The target is an invasion associated locus B family protein from Ancylobacter.

Target sequence: MPRFARRPAHALLGLGLLGLCTAAAQARVEEGWYVATRGEAVHLVLGVPDTDETSLDISCRPGSGTLDLRSFIGSSGLTPGEAAQIGFEGMRVRAAFPGKAVANAASGRVDVEGHGPLALFERVARSGRPFSLVVEGARHIISPAGLAEPYATFAKACAKG

Starting minibinder sequence: NEEDEAGMSLKGYQLVEEADTLEEAERIAQEWFDDDFNVKIEKREDGKYNVFARERKGSRRRQ

Backbone model:
Amino acid sequence: MPRFARRPAHALLGLGLLGLCTAAAQARVEEGWYVATRGEAVHLVLGVPDTDETSLDISCRPGSGTLDLRSFIGSSGLTPGEAAQIGFEGMRVRAAFPGKAVANAASGRVDVEGHGPLALFERVARSGRPFSLVVEGARHIISPAGLAEPYATFAKACAKG
Amino acid sequence: NEEDEAGMSLKGYQLVEEADTLEEAERIAQEWFDDDFNVKIEKREDGKYNVFARERKGSRRRQ
């Protein structure tokens, strides 16, 4: 390959005919965007739909135009209660949602909460380009694939009145 | 129980590269991302960076 050949696009390692590759390696669930309703709030979630794995949960009371966000990608260097923010960074977009570090009792990790207007996130959601979810000590690169429809549903419910 | 006592959630992720700077880590991460991997970057206590990647869902064998 002429370009950058450090790509290990495959975990092949010979023994391919043992059938182990075809039967045991069925990680069929991939991180994606979906909408959920929980109580009176609508949620836009980035996670693995068939599991409890979640990277980002964005909630909104219908009609409020205001978001509460929680990142689950972990962080380092933060103490629960400390001021923190959830950032979104891409080639043509930058948004920040201030909030605080919070303890995650189930995992023993420190998560980050953020708060801010729907309009700020809309720039991220409609950019059509990859962007990073950013918290202190961690980043997660996110594809825009599959975001447009869930976001439209979420935004319709969340938009001011 | 949890897999790690402290740190970033990395279920299914593998460390694919280390970098001295965030800029380098982001460049490496972008290359893996463009190759259809989920990618996370974690800052180490020594100030360096780890790039982790996890293969995205392979619904059908294509290759």
């Amino acid at each position: 390959m002429p370009r950058f050949a450090r790509r290990p696009a495959h975990a092949l390692l010979g023994l391919g005919l043992l059938g182990l590759c075809t039967a045991a390696a069925q990680a069929r669930v991939e991180e994606g965007w979906y909408v959920a309703t929980r109580g009176e709030a609508v949620h836009l979630v980035l996670g693995v739909p068939d599991t409890d794995e979640t990277s980002l949960d964005i909630s909104c009371r219908p009609g409020s135009g205001t978001l509460d966000l929680r990142s689950f990608i972990g962080s380092s260097g933060l103490t629960p209660g400390e001021a923190a923010q959830i950032g979104f960074e891409g080639m043509r977009v930058r948004a920040a949602f201030p909030g605080k570090a919070v303890a995650n009792a189930a995992s023993g990790r420190v998560d980050v909460e953020g708060h801010g207007p729907l309009a700020l996130f809309e720039r991220v959601a409609r950019s059509g380009r990859p962007f990073s979810l950013v918290v202190e000590g961690a980043r997660h690169i996110i594809s825009p694939a599959g975001l447009a429809e869930p976001y439209a549903t979420f935004a319709k419910a969340c938009a001011k009145g | 129980n949890e897999e790690d006592e402290a740190g970033m959630s990395l279920k299914g992720y593998q460390l694919v590269e280390e970098a001295d700077t965030l800029e380098e880590a982001e460049r490496i991460a972008q290359e893996w991302f463009d190759d259809d991997f989920n990618v996370k970057i974690e800052k180490r206590e020594d100030g360096k960076y780890n790039v982790f990647a996890r293969e995205r869902k392979g619904s059908r064998r294509r290759q």

Every structure and every change in binding described here is a computed prediction, not a measurement.

## Position 42

Glu42, on the binder's second strand, only grazes the target's Gly137. Would leucine in place of Glu42 disrupt binding?

No, it enhances predicted binding, and this candidate becomes the incumbent, the best design so far. The binder shifts, Leu42 rests against the target's Ala138, and binder Asn38 gains a hydrogen bond to target Glu30. A nonpolar side chain probably suits this small, uncharged patch better than a carboxylate does.

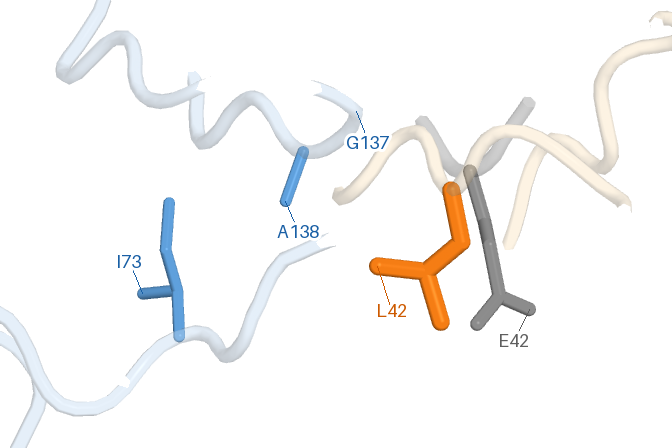
Leucine (orange) in place of Glu42 (gray), with the target's Ile73, Gly137 and Ala138 in blue. Each close-up shows one of several predicted models, with close polar atoms joined by dashes; the text goes by what most predictions agree on, which may be fewer bonds.

## Position 29

Ala29, in the binder's second helix, lightly touches the target's Ile141. Were the binder to carry valine in place of Ala29, how would it fare?

Likely far worse than the incumbent. No reliable bound arrangement emerges, so there are no new contacts to inspect. Branched valine may crowd a space suited to a methyl group, and it also favors helices less than alanine does.

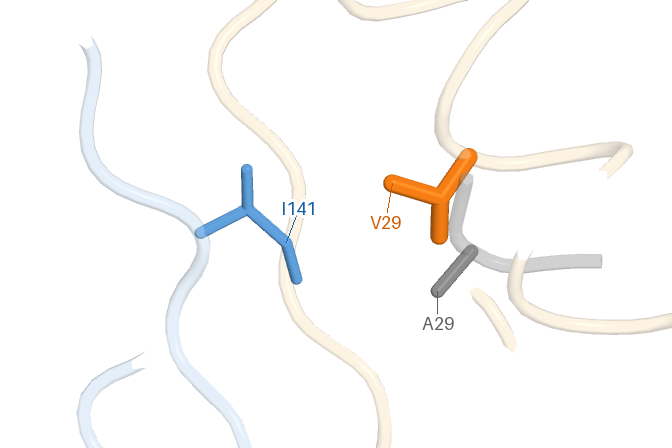
Valine in place of Ala29, with the target's Ile141.

## Position 8

The binder's loop residue Met8 lies against the target's Arg109 and shares a backbone hydrogen bond with its Phe72. Does glutamate in place of Met8 push affinity up or down?

Down, by prediction. The binder moves, and Glu8 meets the target's Ile73 and hydrogen-bonds to the backbone of its Gly74. That bond may not repay the cost of drawing a charge out of water and setting it beside a nonpolar residue.

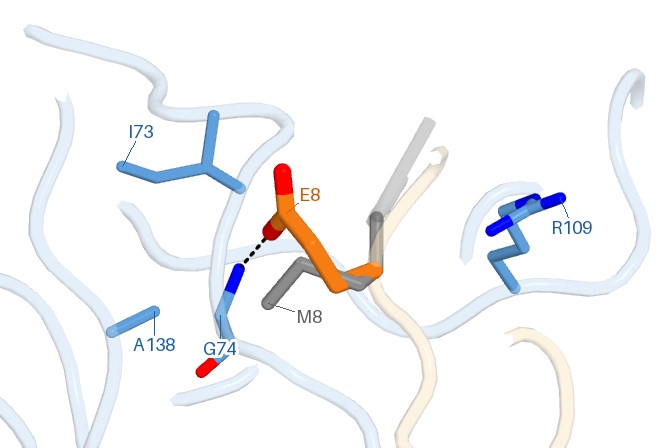
Glutamate in place of Met8, with target Ile73, Gly74, Arg109 and Ala138, the old binder overlaid on the new pose.

## Positions 54 and 57

Arg54, on the binder's third strand, forms a salt bridge with target Glu53. In the following loop, Lys57 leans on target Arg28 and makes a backbone hydrogen bond to target Glu30. How would lysine in place of Arg54 and glutamate in place of Lys57 change engagement?

They greatly weaken modelled engagement, leaving no dependable complex. Glutamate could be repelled by the target's Glu30, and lysine could bridge less well, but this candidate cannot separate the two effects.

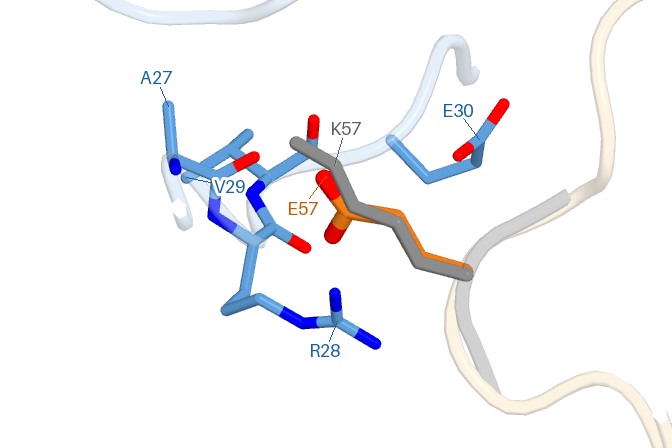
Glutamate in place of Lys57, overlaid on the earlier pose, with target Arg28, Val29 and Glu30.

## Position 40

Lys40, on the binder's second strand, rests against the target's His140. Is binding preserved, improved or reduced with asparagine in place of Lys40?

It is predicted to be roughly preserved, and the incumbent stays. The pose adjusts and Asn40 hydrogen-bonds to the same histidine, apparently trading a packing contact for a polar one of similar worth.

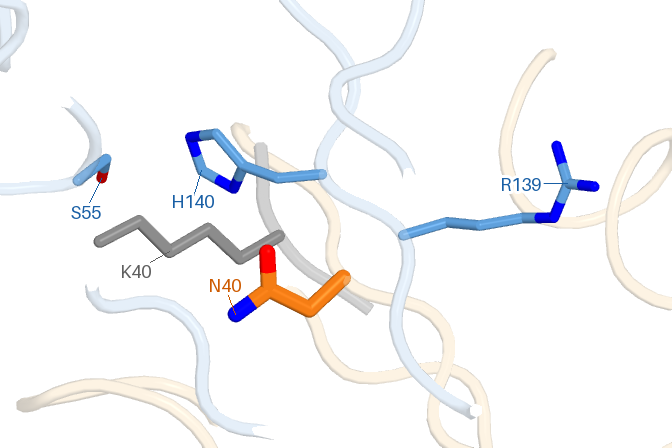
Asparagine in place of Lys40, with the target's Ser55, Arg139 and His140.

## Positions 6 and 60

Ala6, in the binder's first helix, nestles against target Asp52, Glu53 and Thr54, sharing a backbone hydrogen bond with the aspartate. The binder's loop residue Arg60 has no lasting target contact. How would a candidate with tryptophan in place of both Ala6 and Arg60 fare?

Likely worse than the incumbent. In a shifted pose, Trp6 lies against target Arg109 and makes a backbone hydrogen bond to it, while Trp60 finds no steady partner. The large ring may not fit where alanine sits, though neither replacement is tested alone.

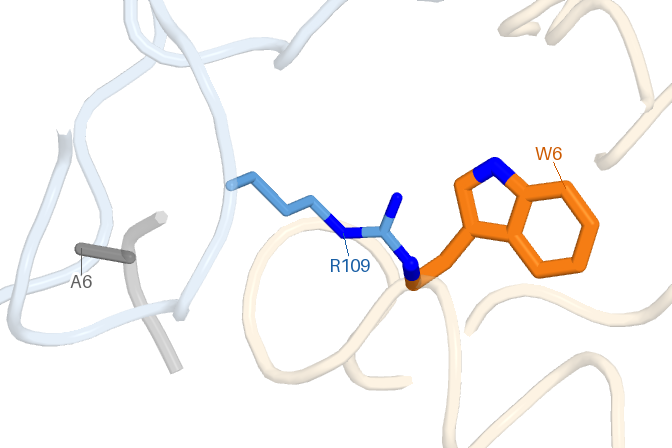
Tryptophan in place of Ala6, with target Arg109, the old binder overlaid on the new pose.

## Positions 54 and 57 again

The binder's Arg54 pairs with target Glu53, and its Lys57 contacts target Arg28 and Glu30. Do lysine in place of Arg54 and tyrosine in place of Lys57 move affinity up or down?

Sharply down, in the prediction. Lys54 keeps the salt bridge and Tyr57 the backbone bond to target Glu30, but position 57 no longer leans on target Arg28. The binder also shifts, and its Asn38 loses the bond to Glu30. Together these losses may loosen this edge of the interface.

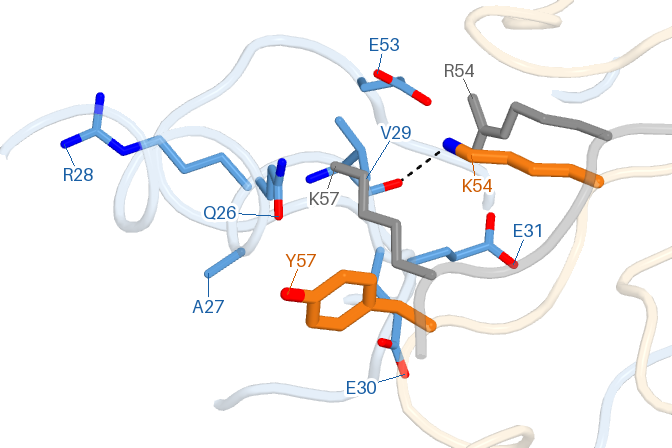
Tyrosine in place of Lys57 and lysine in place of Arg54, with target residues including Arg28, Glu30 and Glu53.

## Positions 2 and 54

Glu2, in the binder's first helix, makes no steady target contact, whereas Arg54 bridges to target Glu53. What would asparagine in place of Glu2 and lysine in place of Arg54 do to engagement?

They weaken computed engagement. Asn2 remains unengaged and Lys54 keeps the bridge, but binder Asn38 again loses its bond to target Glu30. Lys54 is common to both candidates showing that loss, which hints that arginine helps organize the nearby polar contacts.

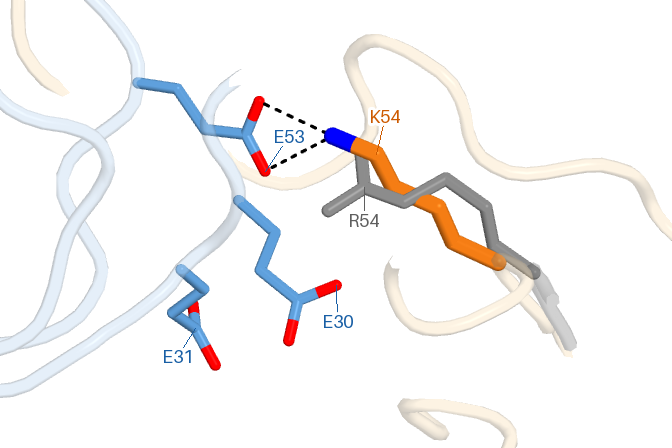
Lysine in place of Arg54, with the target's Glu30, Glu31 and Glu53.

## Positions 9 and 35

The binder's loop residue Ser9 touches target Glu53, while Asp35, in its second helix, has no regular partner on the target. Would asparagine in place of Ser9 and alanine in place of Asp35 disrupt binding?

No, predicted binding improves, and both replacements join Leu42 in the incumbent. Asn9 settles against target Arg109, and Ala35 stays unengaged. As the pose shifts, binder Gly7 gains a backbone bond with target Ser75, binder Val39 meets target Ile141, and binder Met8 takes over from Leu42 against target Ala138. Better seating of the loop may explain the gain, but either replacement could contribute.

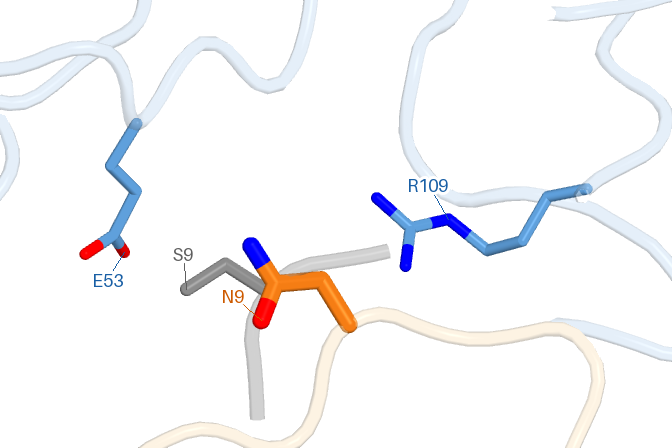
Asparagine in place of Ser9, with the target's Glu53 and Arg109.

## Positions 7 and 43

Gly7, in the binder's first helix, now bonds backbone to backbone with target Ser75. Lys43, on its second strand, lies against target Gly137 and makes backbone hydrogen bonds to that residue and target Ser76. How would the binder fare with alanine in place of Gly7 and leucine in place of Lys43?

Likely far worse than the incumbent, with no trustworthy placement on the target. Leucine might unsettle the end of the paired strand, although backbone bonds need no particular side chain, so the contacts leave the cause open.

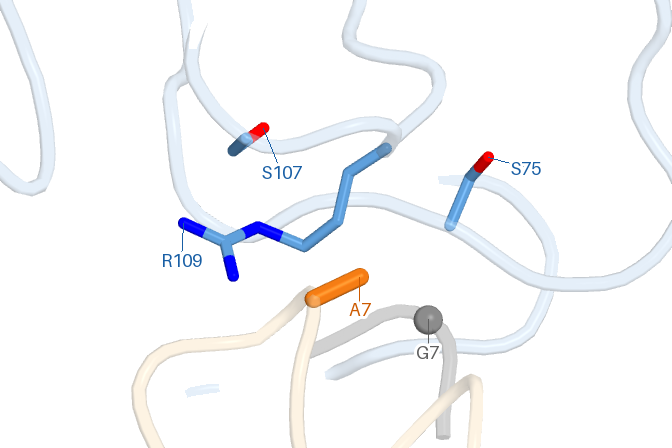
Alanine in place of Gly7, overlaid on the earlier pose, with target Ser75, Ser107 and Arg109.

## Positions 8 and 41

The binder's Met8 sits against target Ile73 and Ala138. Ile41, on its second strand, both pairs backbones with target Arg139 and presses against it. Do glutamine in place of Met8 and methionine in place of Ile41 raise or lower affinity?

They lower expected affinity steeply, and no convincing complex forms. Glutamine brings an amide to a nonpolar patch, while methionine lacks the branching that helps isoleucine favor a strand. Either could be responsible.

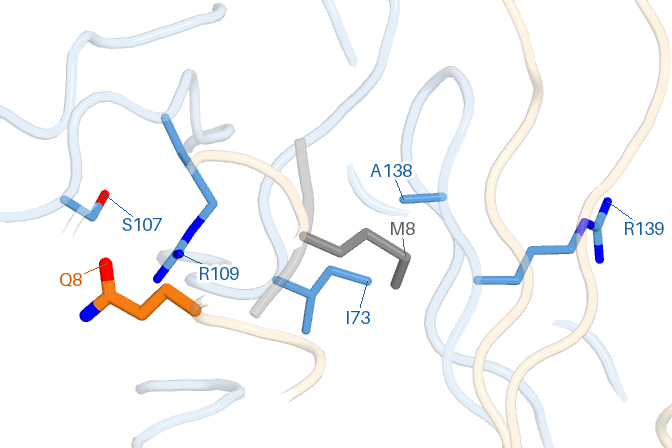
Glutamine in place of Met8, overlaid on the earlier pose, with target residues including Ile73, Arg109 and Ala138.

## Positions 26 and 54

Glu26, in the binder's second helix, forms a salt bridge with target Arg139 while close to the like charge of target Glu89. Binder Arg54 pairs with target Glu53. How would aspartate in place of Glu26 and lysine in place of Arg54 alter engagement?

Predicted engagement becomes much weaker, and the binder cannot be placed with confidence. Both charges survive but both side chains shorten, suggesting that reach and geometry matter for at least one bridge.

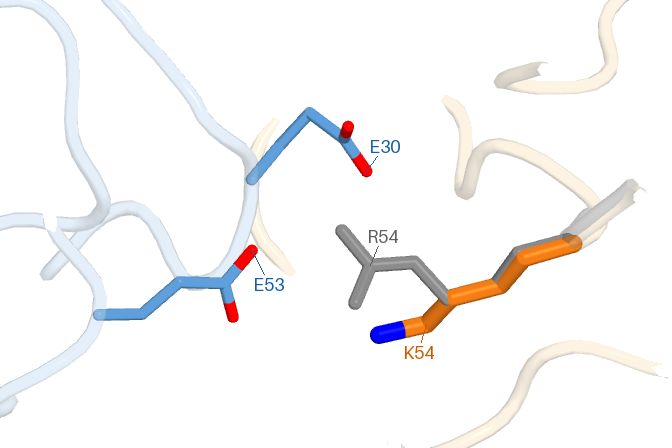
Lysine in place of Arg54, overlaid on the earlier pose, with target Glu30 and Glu53.

## Positions 39 and 54

Val39, on the binder's second strand, makes backbone hydrogen bonds to target His140 and Ile141 and rests on the latter. Binder Arg54 bridges to target Glu53. Is binding preserved, improved or reduced with alanine in place of Val39 and lysine in place of Arg54?

Greatly reduced, by prediction, with no reliable pose. Trimming valine probably removes nonpolar contact and weakens the strand, but its share cannot be separated from that of lysine.

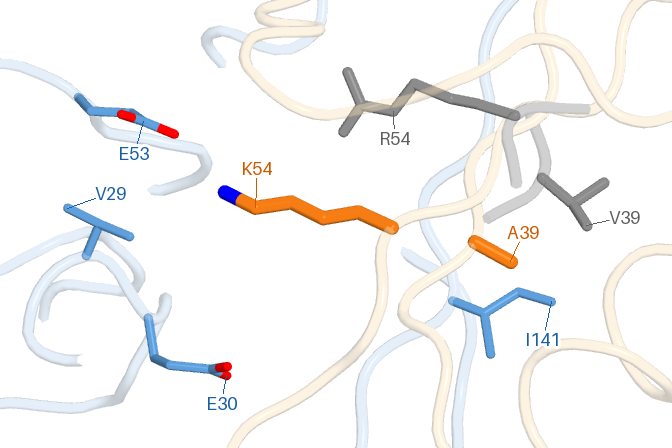
Alanine in place of Val39 and lysine in place of Arg54, with target Val29, Glu30, Glu53 and Ile141.

## Positions 8 and 33

Phe33, in the binder's second helix, covers target Pro130, Ile141, Ile142 and Ser143, while binder Met8 touches target Ile73 and Ala138. Would glutamate in place of Met8 and arginine in place of Phe33 disrupt binding?

Yes, modelled binding is severely disrupted, and no credible arrangement remains. Both replacements put charges against largely nonpolar surfaces. Glu8 is unfavorable by itself in an earlier candidate, so losing the aromatic ring may be only part of the cause.

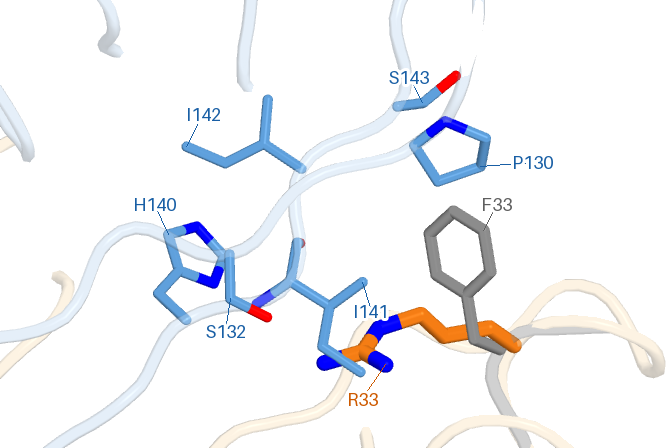
Arginine in place of Phe33, overlaid on the earlier pose, with target residues including Pro130, Ile141, Ile142 and Ser143.

## Positions 13 and 56

In the binder's loops, Tyr13 just brushes target His140 and Arg56 lies against target Glu30. Were the binder to carry phenylalanine in place of Tyr13 and lysine in place of Arg56, how would it compare?

Likely on par with the incumbent, which is retained. Phe13 has no steady contact, Lys56 still meets target Glu30, and binder Arg60 approaches the like charge of target Arg28. The tyrosine hydroxyl seems dispensable, and either positive side chain appears to serve at position 56.

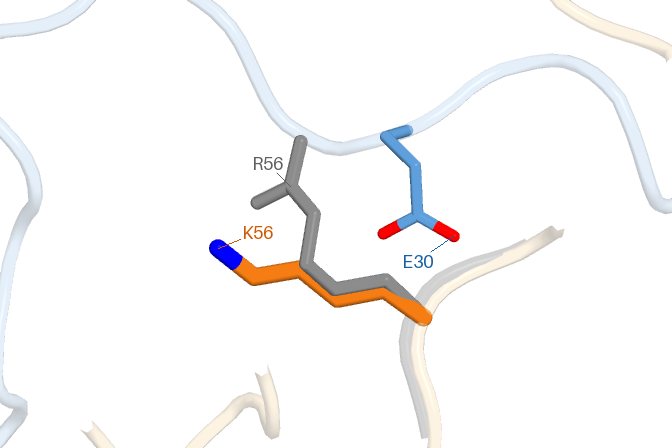
Lysine in place of Arg56, with target Glu30, the old binder overlaid on the new pose.

## Position 54

The binder's Arg54 holds its salt bridge with target Glu53. Does lysine in place of Arg54, with nothing else changed, push affinity up or down?

Far down, as computed. Lys54 now only skims the glutamate. Arginine's longer reach and broad guanidinium group probably give a grip that lysine cannot match, even in candidates where lysine keeps the bridge. This replacement may therefore account for part of the loss in each earlier pair that includes it.

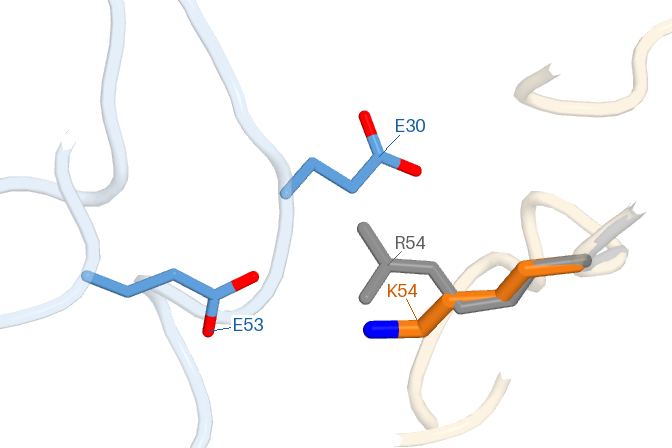
Lysine in place of Arg54, with the target's Glu30 and Glu53.

## Position 7

The binder's Gly7 shares a backbone hydrogen bond with target Ser75. How would asparagine in place of Gly7 change engagement?

It weakens predicted engagement considerably. Asn7 loses that bond and only grazes target Arg109. The binder shifts, returning Leu42 to target Ala138 but breaking the bond from Lys43 to target Ser76. Asparagine may be too bulky for this close approach of two backbones.

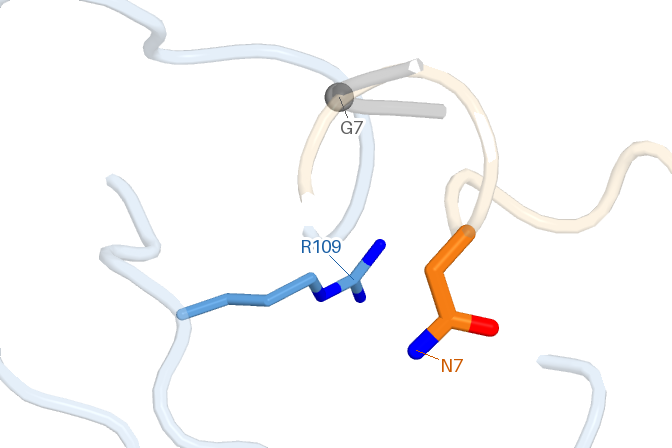
Asparagine in place of Gly7, with target Arg109, the old binder overlaid on the new pose.

## Positions 7 and 45

The binder's Gly7 bonds to target Ser75, while its loop residue Glu45 has no persistent target contact. Is binding preserved, improved or reduced with alanine in place of Gly7 and lysine in place of Glu45?

Greatly improved, by prediction, and this candidate becomes the incumbent. Ala7 keeps the Ser75 bond, and binder Glu5 and Met8 gain backbone hydrogen bonds to target Arg109. Alanine may steady the first helix while remaining small enough to fit. Lys45 finds no steady partner, but its reversed charge could help indirectly, so neither replacement earns sole credit. The result also points to Leu43 as the likelier problem in the earlier pairing with Ala7.

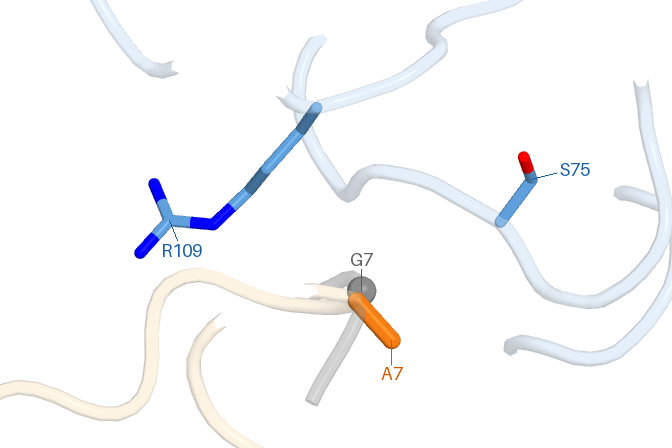
Alanine in place of Gly7, with the target's Ser75 and Arg109.

## Positions 29 and 42

The binder's Ala29 lightly touches target Ile141, and its Leu42 now only brushes target Ser76 and Gly137. Would serine in place of Ala29 and glutamine in place of Leu42 disrupt binding?

Yes, predicted binding falls drastically, with no dependable complex. Such faint contacts do not explain so large a loss. Both replacements add polarity, which might disturb the binder's own packing.

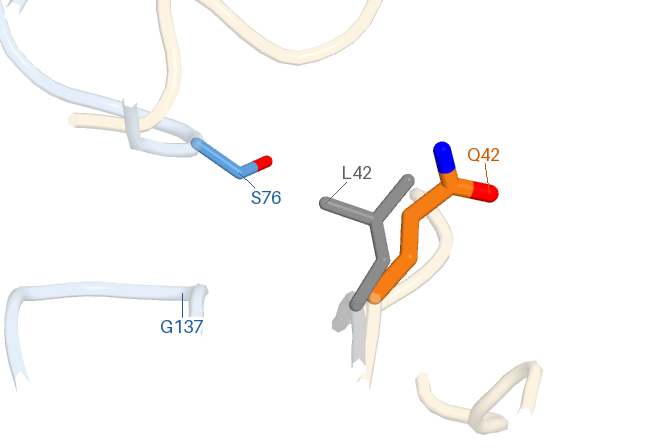
Glutamine in place of Leu42, overlaid on the earlier pose, with target Ser76 and Gly137.

## What the predictions favor

The best candidate overall carries Ala7, Asn9, Ala35, Leu42 and Lys45. It has a confidently modelled interface and is predicted to bind far better than the starting design.

Its sequence: NEEDEAAMNLKGYQLVEEADTLEEAERIAQEWFDADFNVKILKRKDGKYNVFARERKGSRRRQ

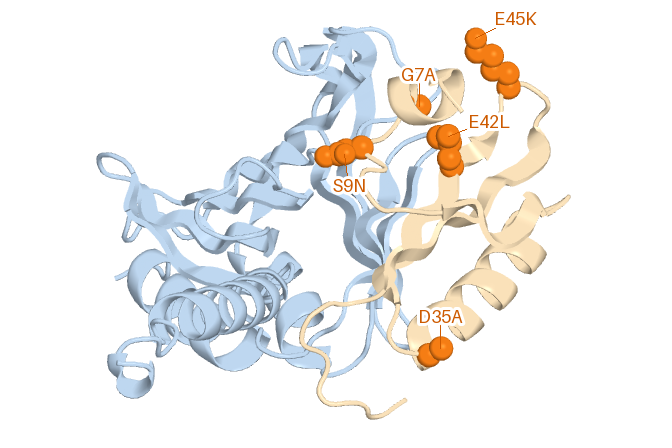
The whole final complex, with the target in pale blue, the binder in pale orange and side chains that differ from the start as orange spheres.

The predictions favor a binder strand that pairs with the target's Gly137 to Ile141 through the backbones of Val39, Ile41 and Lys43. Along that strand, leucine is preferred to glutamate at position 42, and position 40 accepts lysine or asparagine. Nonpolar contacts lie alongside, with binder Phe33 covering the patch around target Pro130 and Ile141, and binder Met8 meeting target Ala138.

Among the polar contacts, the clearest preference is for arginine at binder position 54, opposite target Glu53. Binder Glu26 pairs with target Arg139, while binder Asn38, Arg56 and Lys57 gather around target Glu30, with lysine apparently acceptable at 56. Small residues are favored at binder positions 7 and 29, beside target Ser75 and Ile141 respectively.

Single replacements argue against lysine at binder position 54, asparagine at 7, valine at 29 and glutamate at 8. The replacements tried at 6, 26, 33, 39, 41, 43 and 57 also look best avoided, though each appears only alongside another change, which makes those predictions less certain.